User: A proline, the second of two in a row, sits in a loop of the site we are looking at, with arginines on the strands and helix nearby. The target is a winged helix-turn-helix transcriptional regulator from Aquimarina, possibly just one domain of it, and the binder is a nanobody.

The target sequence is: MKKIEENKNLIDELPCGVKTTMSVIGGKWKIRIIYALYLNINRFGVMHRHINNISKKMLTDSLRELEADGIIHRKVYAEVPPRVEYSLTELGKSLNKIINELNDWGLKNRHELIDQDNIKE

The starting nanobody is: QVQLQESGGGVVGPGGSLRLACAFSGRTLSDFNMAWFRQTPGEERDFVAAIIWDGSITSYGDFVEGRFTITRDNAKNTVNLQMNFLKPEDTADYYCAAADGPQDVGDVDYWGQGTQVTVSS

Predicted starting complex, target first:
Amino acid sequence: MKKIEENKNLIDELPCGVKTTMSVIGGKWKIRIIYALYLNINRFGVMHRHINNISKKMLTDSLRELEADGIIHRKVYAEVPPRVEYSLTELGKSLNKIINELNDWGLKNRHELIDQDNIKE
Amino acid sequence: QVQLQESGGGVVGPGGSLRLACAFSGRTLSDFNMAWFRQTPGEERDFVAAIIWDGSITSYGDFVEGRFTITRDNAKNTVNLQMNFLKPEDTADYYCAAADGPQDVGDVDYWGQGTQVTVSS
């Protein structure tokens, strides 16, 4: 019975590539961080300034999660004091095409999505 | 929630040695970059030494000149500063400092109370 329940749980959750992707890049911040790294914004302080409304806590947690998922590397340079930089892994770079398509869709459709109430007014 | 408590300060003659300890509590030490700073009255805090979260990189201020060694023991939640060949110029309050691992080491989130080191003739 226990094996049937464990297998039933696996069967009840359909394998979904979109679900897998969202488990890694989902939420408000992670895609924006990955995009910042694609644009060579690779320092914590600079990301914090350029990503509107992200708190230090939210940025910290998001960077740790992206690192744990193998999307980014954290590199430390032995300067005085040490300097921390981020870069995309090969897996992280593989998301660039997806992110570019999301960006293109957003730009193409932003008038209809952002200005919906303004159009009627 | 994070608390830092320094110990091991005191009075020593020139050329002597001291070992400072920083007890870390409240969160997981292995998530943090750790550092020592020092301050003389009327001056800004000077960077002394840093060790990143996994211990793989250490860095020292130029005035250290190979005389100090920073170490961390994540299992004991402690960071230590071994100070050898002490000079009168090393007289200062020494502060343990912590920064979340994703941040630059100089972006200190938590400070200890300080421990006085006096190198007297």
């Amino acid at each position: 019975m226990k094996k049937i329940e464990e297998n039933k749980n696996l069967i009840d959750e359909l394998p979904c590539g979109v679900k897998t992707t969202m488990s890694v890049i989902g939420g408000k911040w992670k895609i924006r961080i990955i995009y910042a790294l694609y644009l060579n914004i690779n320092r914590f302080g600079v990301m914090h300034r350029h990503i509107n409304n992200i708190s230090k806590k939210m940025l910290t947690d998001s960077l740790r999660e992206l690192e744990a998922d193998g999307i980014i590397h954290r590199k430390v340079y032995a300067e005085v004091p040490p300097r921390v930089e981020y870069s995309l892994t090969e897996l992280g770079k593989s998301l660039n095409k997806i992110i570019n398509e999301l960006n293109d869709w957003g730009l193409k459709n932003r008038h209809e999505l952002i200005d919906q109430d303004n159009i009627k007014e | 929630q994070v608390q830092l408590q320094e110990s091991g300060g005191g009075v020593v003659g020139p050329g002597g040695s001291l070992r400072l300890a920083c007890a870390f509590s409240g969160r997981t030490l292995s998530d943090f970059n750790m550092a020592w700073f020092r301050q003389t009255p009327g001056e800004e805090r000077d960077f002394v030494a840093a060790i990143i979260w996994d211990g793989s990189i250490t860095s020292y201020g130029d005035f250290v000149e190979g005389r100090f060694t920073i170490t961390r023991d994540n299992a004991k939640n402690t960071v230590n500063l071994q100070m050898n060949f002490l000079k009168p110029e090393d007289t200062a309050d020494y502060y343990c400092a912590a920064a979340d691992g994703p941040q630059d080491v100089g972006d200190v989130d938590y400070w200890g109370q300080g421990t006085q080191v006096t190198v007297s003739s």

How should I read what follows?

Reply: The structures and binding effects are all model predictions, and experiments might show something different. Numbering runs sequentially along each chain, with no antibody scheme. Each step mutates the nanobody and is compared with the reference, the best design so far.

User: The first step changes aspartate 104 to tryptophan, valine 105 to isoleucine and aspartate 109 to arginine, all in CDR3. Asp104 forms a salt bridge with the target's Arg43 and a hydrogen bond to its Val84 backbone. Val105 rests on the target's Pro81 and Pro82, and Asp109 pairs with its Lys56. Does this cost us binding?

Reply: Yes, the predicted loss is large, and no reliable pose emerges. Giving up two salt bridges is a plausible cause, though the mutations cannot be judged separately.

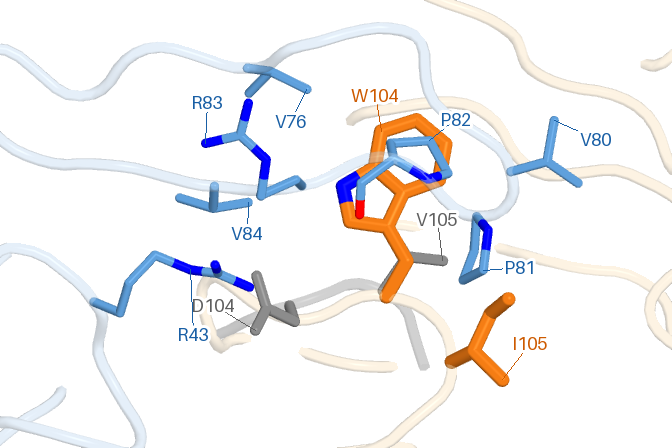
Aspartate 104 to tryptophan and valine 105 to isoleucine, overlaid on the earlier pose near target Arg43, Pro81 and Pro82, with old side chains gray, new ones orange and target residues blue. Only one of the repeated predictions is pictured each time, with dashes for its possible hydrogen bonds; the text counts only contacts that most of the models share.

User: In CDR2, take isoleucine 57 to leucine and serine 59 to glycine. Ile57 lies against the target's Val76 and Ala78, while Ser59 touches its Pro82 and hydrogen-bonds to its Glu79 backbone. Does this variant outperform the reference?

Reply: No, it is predicted to underperform, and its placement is uncertain. Glycine leaves no side chain to meet the target's loop, and leucine branches differently from isoleucine. Either could matter.

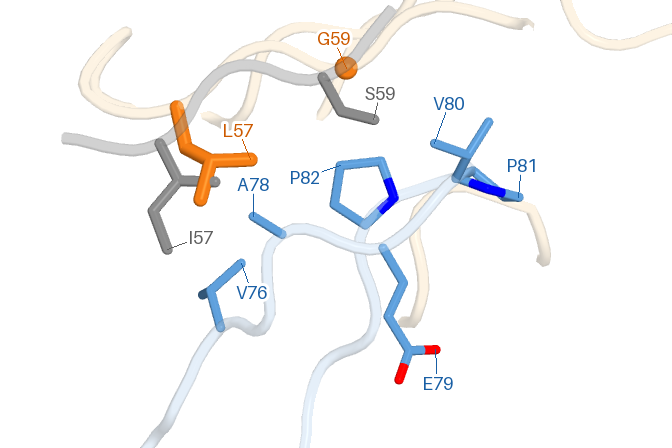
Isoleucine 57 to leucine and serine 59 to glycine, beside target Val76, Ala78, Glu79 and Pro82.

User: Gly101 in CDR3 makes a backbone hydrogen bond to the target's Arg74. Does glycine 101 to proline enhance affinity?

Reply: No, predicted affinity is greatly diminished, with no dependable pose. The mutation puts two prolines in a row, at 101 and 102, which may leave CDR3 too constrained to fit.

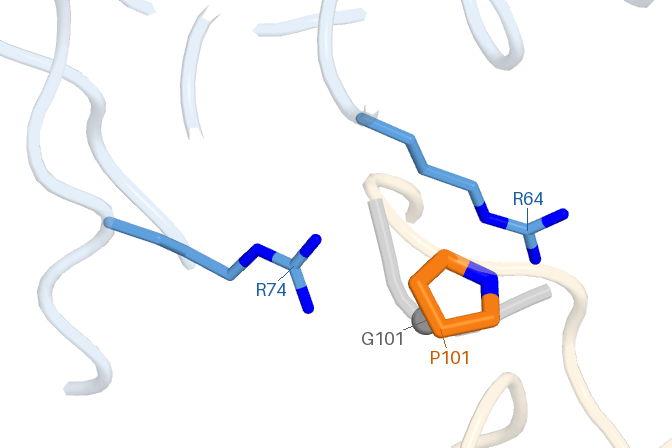
Glycine 101 to proline, with target Arg64 and Arg74.

User: Next come serine 59 to alanine, aspartate 100 to glutamate and aspartate 109 to asparagine. Ser59 meets the target's Glu79 and Pro82, Asp100 touches its Thr60 and pairs with its Arg64, and Asp109 pairs with its Lys56. Does the target get a stronger partner?

Reply: No, a much weaker one is predicted, and the model cannot settle on a pose. A hydroxyl goes, one charge moves outward and another disappears, so several polar contacts may suffer together.

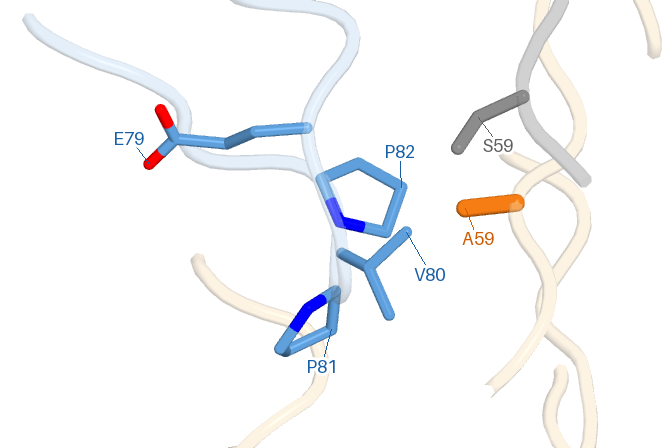
Serine 59 to alanine, near target Glu79 and Pro82.

User: Explain briefly how isoleucine 57 to phenylalanine changes binding, given that Ile57 sits against the target's Val76 and Ala78.

Reply: It erodes predicted binding and leaves the pose in doubt. A rigid aromatic ring may fit poorly against those small aliphatic side chains.

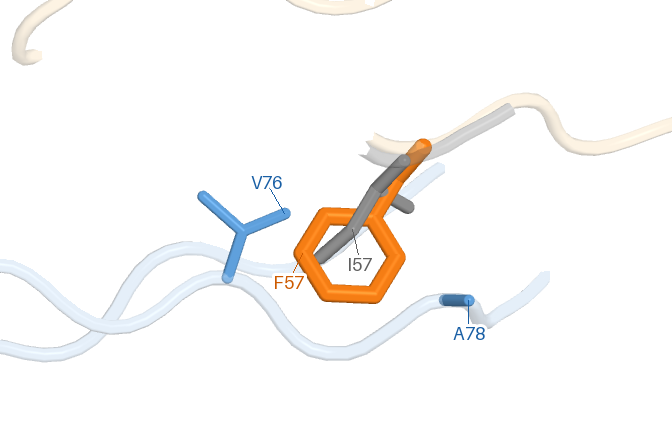
Isoleucine 57 to phenylalanine, with target Val76 and Ala78.

User: What about isoleucine 52 to tyrosine with aspartate 104 to threonine? Ile52, in CDR2, contacts the target's Val76, and Asp104 holds its Arg43 and Val84. Is there a cost in binding?

Reply: Yes, a heavy predicted loss, without a trustworthy pose. Threonine cannot form the salt bridge and tyrosine may crowd CDR2, but their shares are unknown.

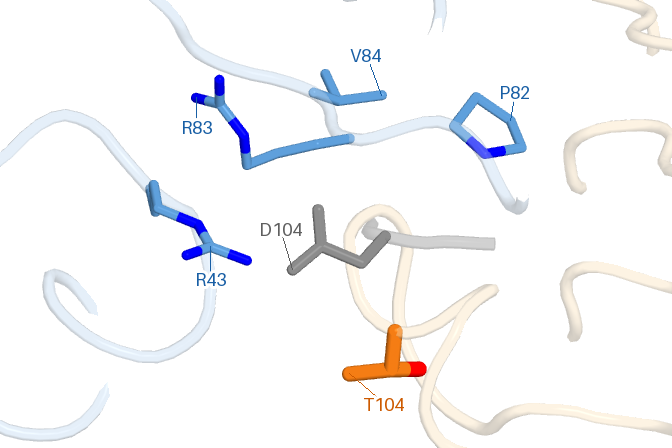
Aspartate 104 to threonine, near target Arg43 and Val84.

User: Back at Gly101, with its backbone bond to the target's Arg74, does glycine 101 to isoleucine beat the reference?

Reply: No, it falls far behind in the prediction, with no clear placement. With Pro102 next door, the loop may need a backbone shape here that glycine reaches most easily.

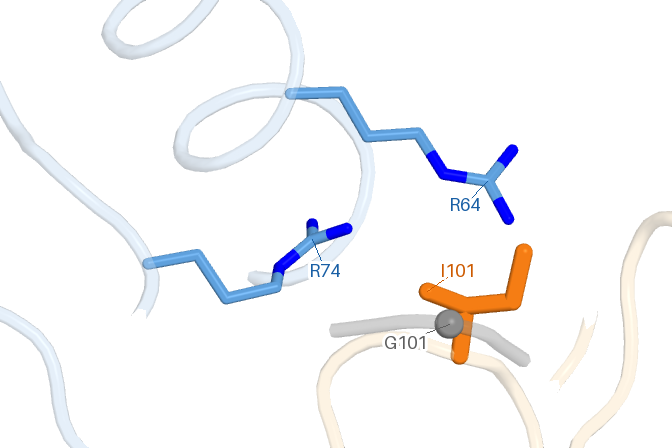
Glycine 101 to isoleucine, with target Arg64 and Arg74.

User: Now consider proline 102 to leucine, aspartate 104 to tyrosine and aspartate 109 to tyrosine. Pro102 nestles among the target's Phe44, Thr60, Leu63, Arg64 and Arg74, with a backbone hydrogen bond to its Tyr86. The aspartates pair with its Arg43 and Lys56. Is affinity enhanced?

Reply: No, computed affinity drops sharply, and the pose is unresolved. Three bulkier residues arrive as two negative charges leave, which probably suits this positively charged surface badly.

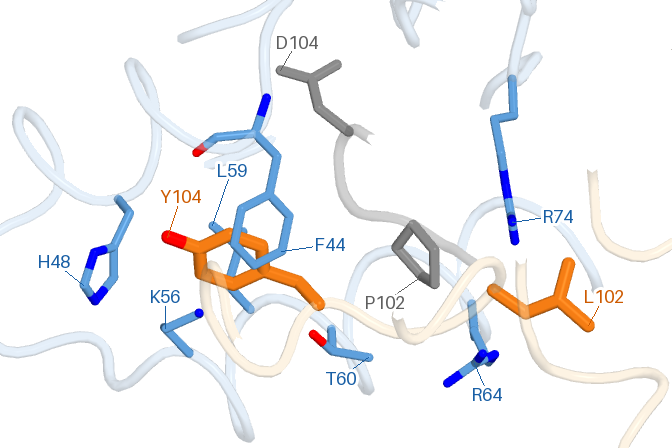
Proline 102 to leucine and aspartate 104 to tyrosine, overlaid on the earlier pose near target Phe44, Thr60, Arg64 and Arg74.

User: Gly106 in CDR3 only grazes the target's Pro81. Does glycine 106 to alanine make a stronger partner?

Reply: Yes, a stronger one is predicted, and it becomes the reference. Ala106 still just brushes that proline, so contacts do not explain the gain. The methyl group may steady the loop.

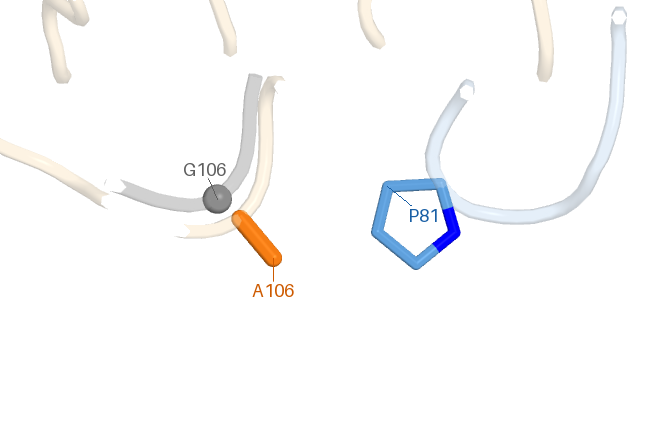
Glycine 106 to alanine, beside target Pro81.

User: How does aspartate 104 to tryptophan change binding by itself? Asp104 still engages the target's Arg43 and Val84 backbone.

Reply: It severely erodes predicted binding, and no convincing pose remains. This isolates position 104, which likely needs a small carboxylate to meet both the arginine and the backbone.

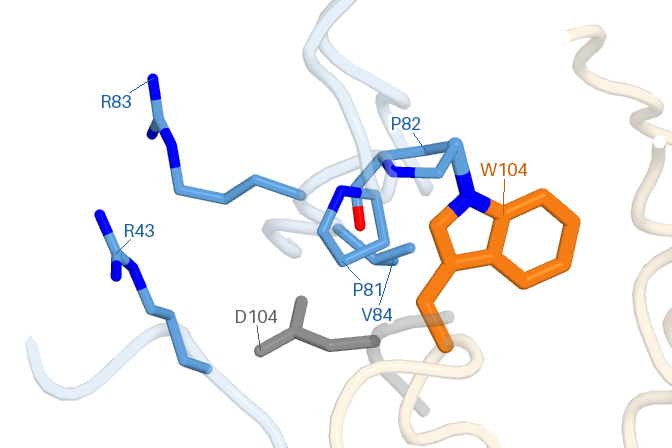
Aspartate 104 to tryptophan, near target Arg43, Arg83 and Val84.

User: Take serine 59 to valine with proline 102 to glycine. Ser59 bonds to the target's Glu79 backbone and touches its Pro82. Pro102 lies against its Phe44, Thr60, Arg64 and Arg74 and bonds to its Tyr86. Does this cost us anything?

Reply: No, it gains predicted binding, and both mutations enter the reference. Val59 gives up the hydrogen bond but lies against the target's Ala78 and Pro82. Gly102 keeps only the backbone bond to Tyr86. Elsewhere, the binder's Asp31 gains a salt bridge to the target's Arg64, its Arg27 no longer sits near that like charge, and its Asp104 meets the target's Arg83. Nonpolar contact at 59 or a more pliable CDR3 could be responsible.

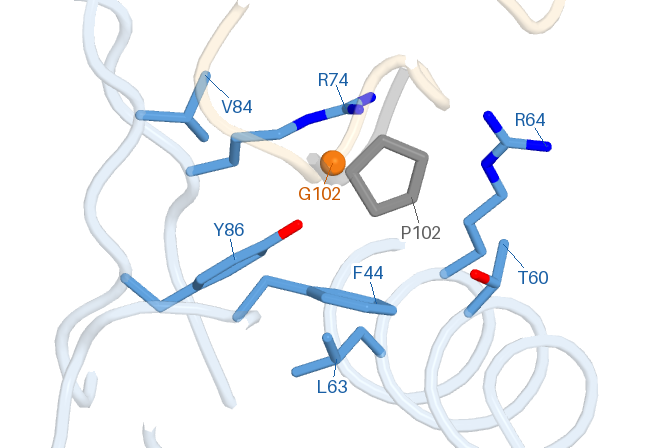
Proline 102 to glycine, among target Phe44, Thr60, Arg64, Arg74 and Tyr86.

User: Now combine isoleucine 52 to methionine, alanine 99 to valine and glycine 101 to proline. Ile52 touches the target's Val76, Ala99 in CDR3 has no consistent contact, and Gly101 bonds to the target's Arg74. Does this outperform the reference?

Reply: Yes, it outperforms in the prediction, and all three carry forward. Met52 reaches the target's Pro82, Val99 still makes no lasting contact, and Pro101 lightly touches the target's Arg64, Arg74 and Val84. The binder's Asp31 loses its contacts with Arg64. Proline at 101 fared badly beside Pro102, so Gly102 may now give it room, though no single mutation can take the credit.

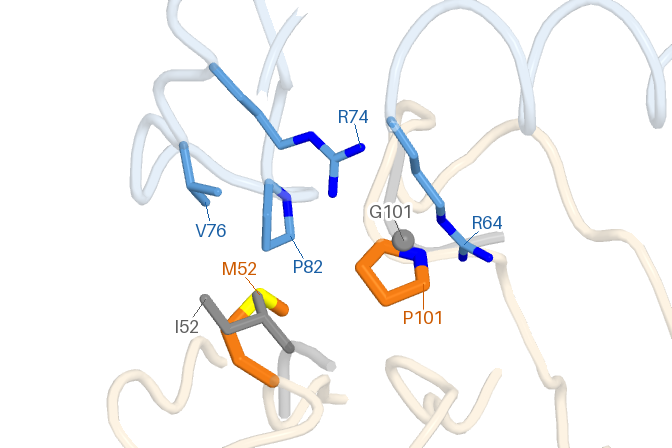
Glycine 101 to proline and isoleucine 52 to methionine, with target Arg64, Arg74, Val76 and Pro82.

User: Next are valine 59 to isoleucine, aspartate 100 to glycine and valine 105 to serine. Val59 covers the target's Ala78, Val80 and Pro82, and Asp100 pairs with its Arg64. Val105 rests on its Pro81 and Pro82, with a backbone-to-backbone hydrogen bond to the latter. Does affinity improve?

Reply: No, expected affinity is much diminished, and the placement is unreliable. Losing a salt bridge along with a nonpolar side chain over the prolines could explain it.

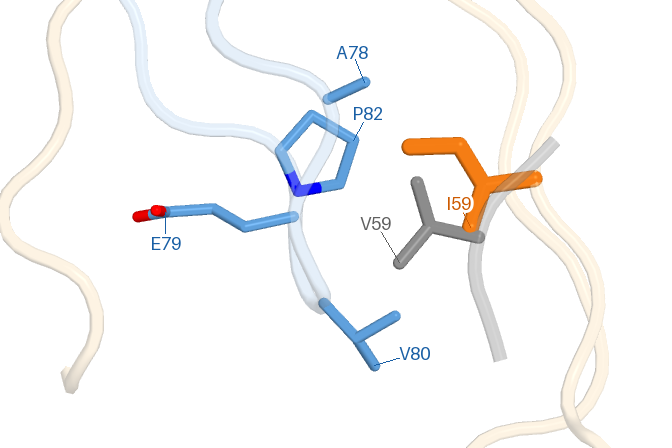
Valine 59 to isoleucine, near target Ala78, Val80 and Pro82.

User: What of valine 59 to serine, proline 101 to aspartate and glutamine 103 to methionine? Val59 has those same contacts, Pro101 skims the target's Arg64, Arg74 and Val84, and Gln103 leans on its Phe44. Is this a stronger partner?

Reply: No, a far weaker one in the model. Ser59 keeps only the target's Pro82, Asp101 meets its Phe44 and pairs with its Arg64, and Met103 moves to its Pro82 and Val84. In CDR1, Ser30 bonds to the target's Arg64, while Asp31 pairs with its Lys57 but nears its like-charged Asp61. The binder's Asp100 loses its salt bridge and Gly102 its bond to Tyr86. The interface seems to shift, and the new contacts apparently fail to compensate.

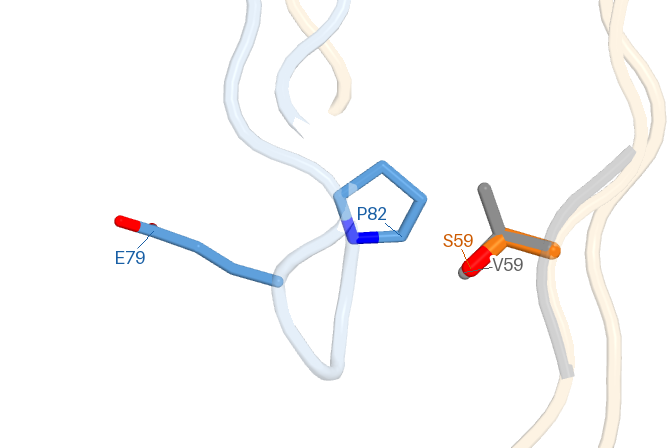
Valine 59 to serine, with the old binder overlaid on the new pose, near target Glu79 and Pro82.

User: Ile57 now only brushes the target's Val76 and Ala78. What does isoleucine 57 to alanine do?

Reply: It erodes predicted binding. Ala57 keeps no regular contact with the target. Since phenylalanine also did worse, a medium-sized side chain probably fits best, perhaps partly by supporting CDR2.

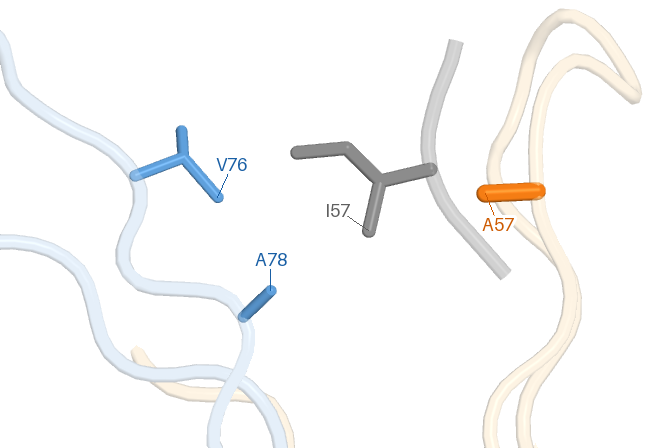
Isoleucine 57 to alanine, with target Val76 and Ala78.

User: Asp100 forms a salt bridge with the target's Arg64. Does aspartate 100 to glutamine cost us binding?

Reply: Yes, a great deal is predicted to be lost. Gln100 makes only glancing contact with the target's Thr60 and Arg64. A longer, neutral amide apparently cannot replace the charge pair.

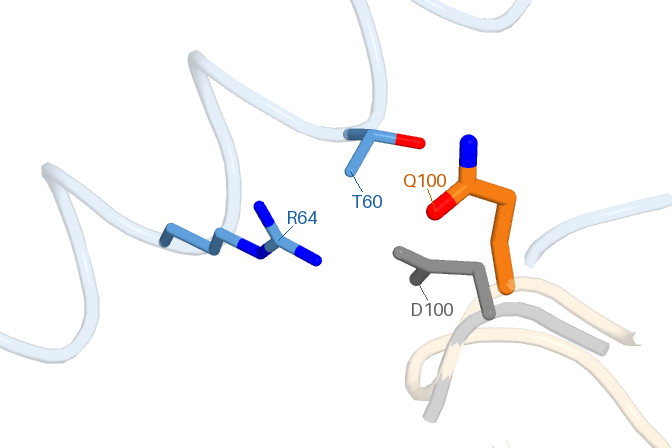
Aspartate 100 to glutamine, with target Thr60 and Arg64.

User: Consider methionine 52 to leucine with aspartate 104 to glutamate. Met52 touches the target's Pro82, and Asp104 engages its Arg43, Arg83 and Val84 backbone. Does this outperform the reference?

Reply: No, it is predicted to do far worse, with no secure pose. Glutamate keeps the charge, so its extra length may matter, although leucine could also be at fault.

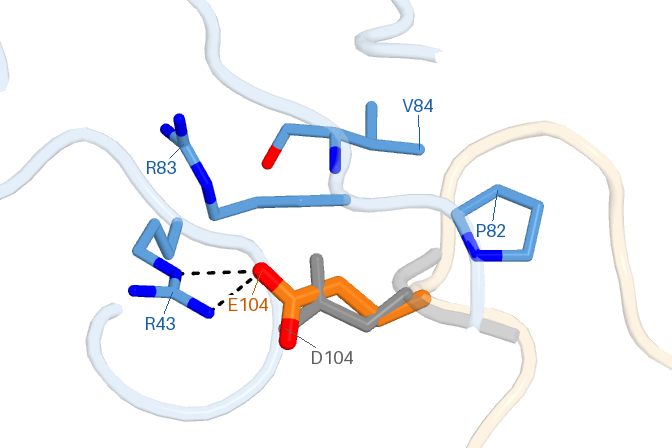
Aspartate 104 to glutamate, near target Arg43, Arg83 and Val84.

User: Does valine 59 to alanine with aspartate 104 to serine enhance affinity? Val59 covers the target's Ala78, Val80 and Pro82, and Asp104 retains its contacts with the target's Arg43, Arg83 and Val84.

Reply: No, modelled affinity falls steeply, and the pose is uncertain. Alanine offers less nonpolar surface and serine has no charge, so both changes may contribute.

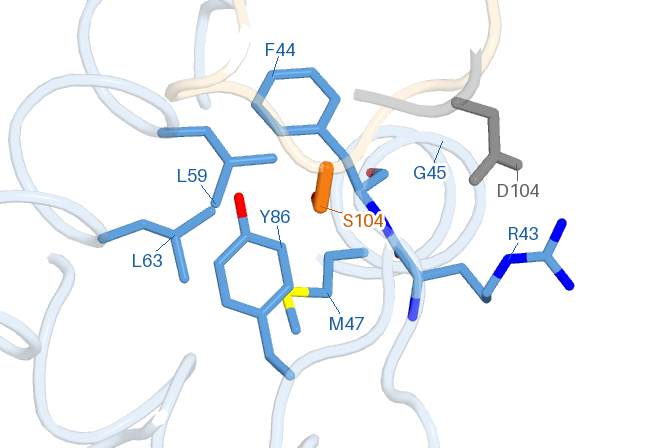
Aspartate 104 to serine, overlaid on the earlier pose near target Arg43, Phe44 and Tyr86.

User: Which design is best overall?

Reply: It is the reference from step twelve, carrying Met52, Val59, Val99, Pro101, Gly102 and Ala106. It is predicted to bind far better than the start, with moderate confidence in its interface.

Its sequence is: QVQLQESGGGVVGPGGSLRLACAFSGRTLSDFNMAWFRQTPGEERDFVAAIMWDGSITVYGDFVEGRFTITRDNAKNTVNLQMNFLKPEDTADYYCAAVDPGQDVADVDYWGQGTQVTVSS

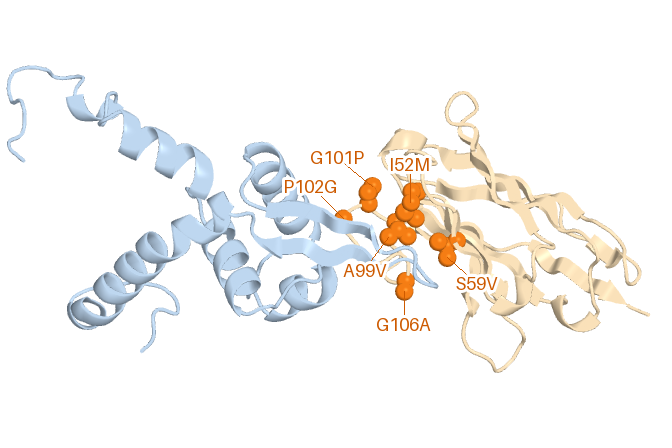
The final complex, with the target pale blue, the binder pale orange and side chains that differ from the start as orange spheres.

User: What does this target want from a binder?

Reply: The predictions favor aspartates facing its positive charges: Asp100 for Arg64, Asp104 for Arg43 and the Val84 backbone, and Asp109 for Lys56. Single mutations support the first two, whereas Asp109 changes only in combinations.

They also favor nonpolar cover for the target's loop from Ala78 to Pro82, supplied by the binder's framework Phe47 together with Ala50, Met52, Val59 and Val105. Isoleucine is preferred at 57 and alanine at 106, despite their light contact. In CDR3, Gly102 bonds to the target's Tyr86 through its backbone, and Gln103 leans on the target's Phe44.

The predictions argue against neutralizing or enlarging those aspartates, putting phenylalanine or alanine at 57, and placing proline or isoleucine at 101 while proline occupies 102.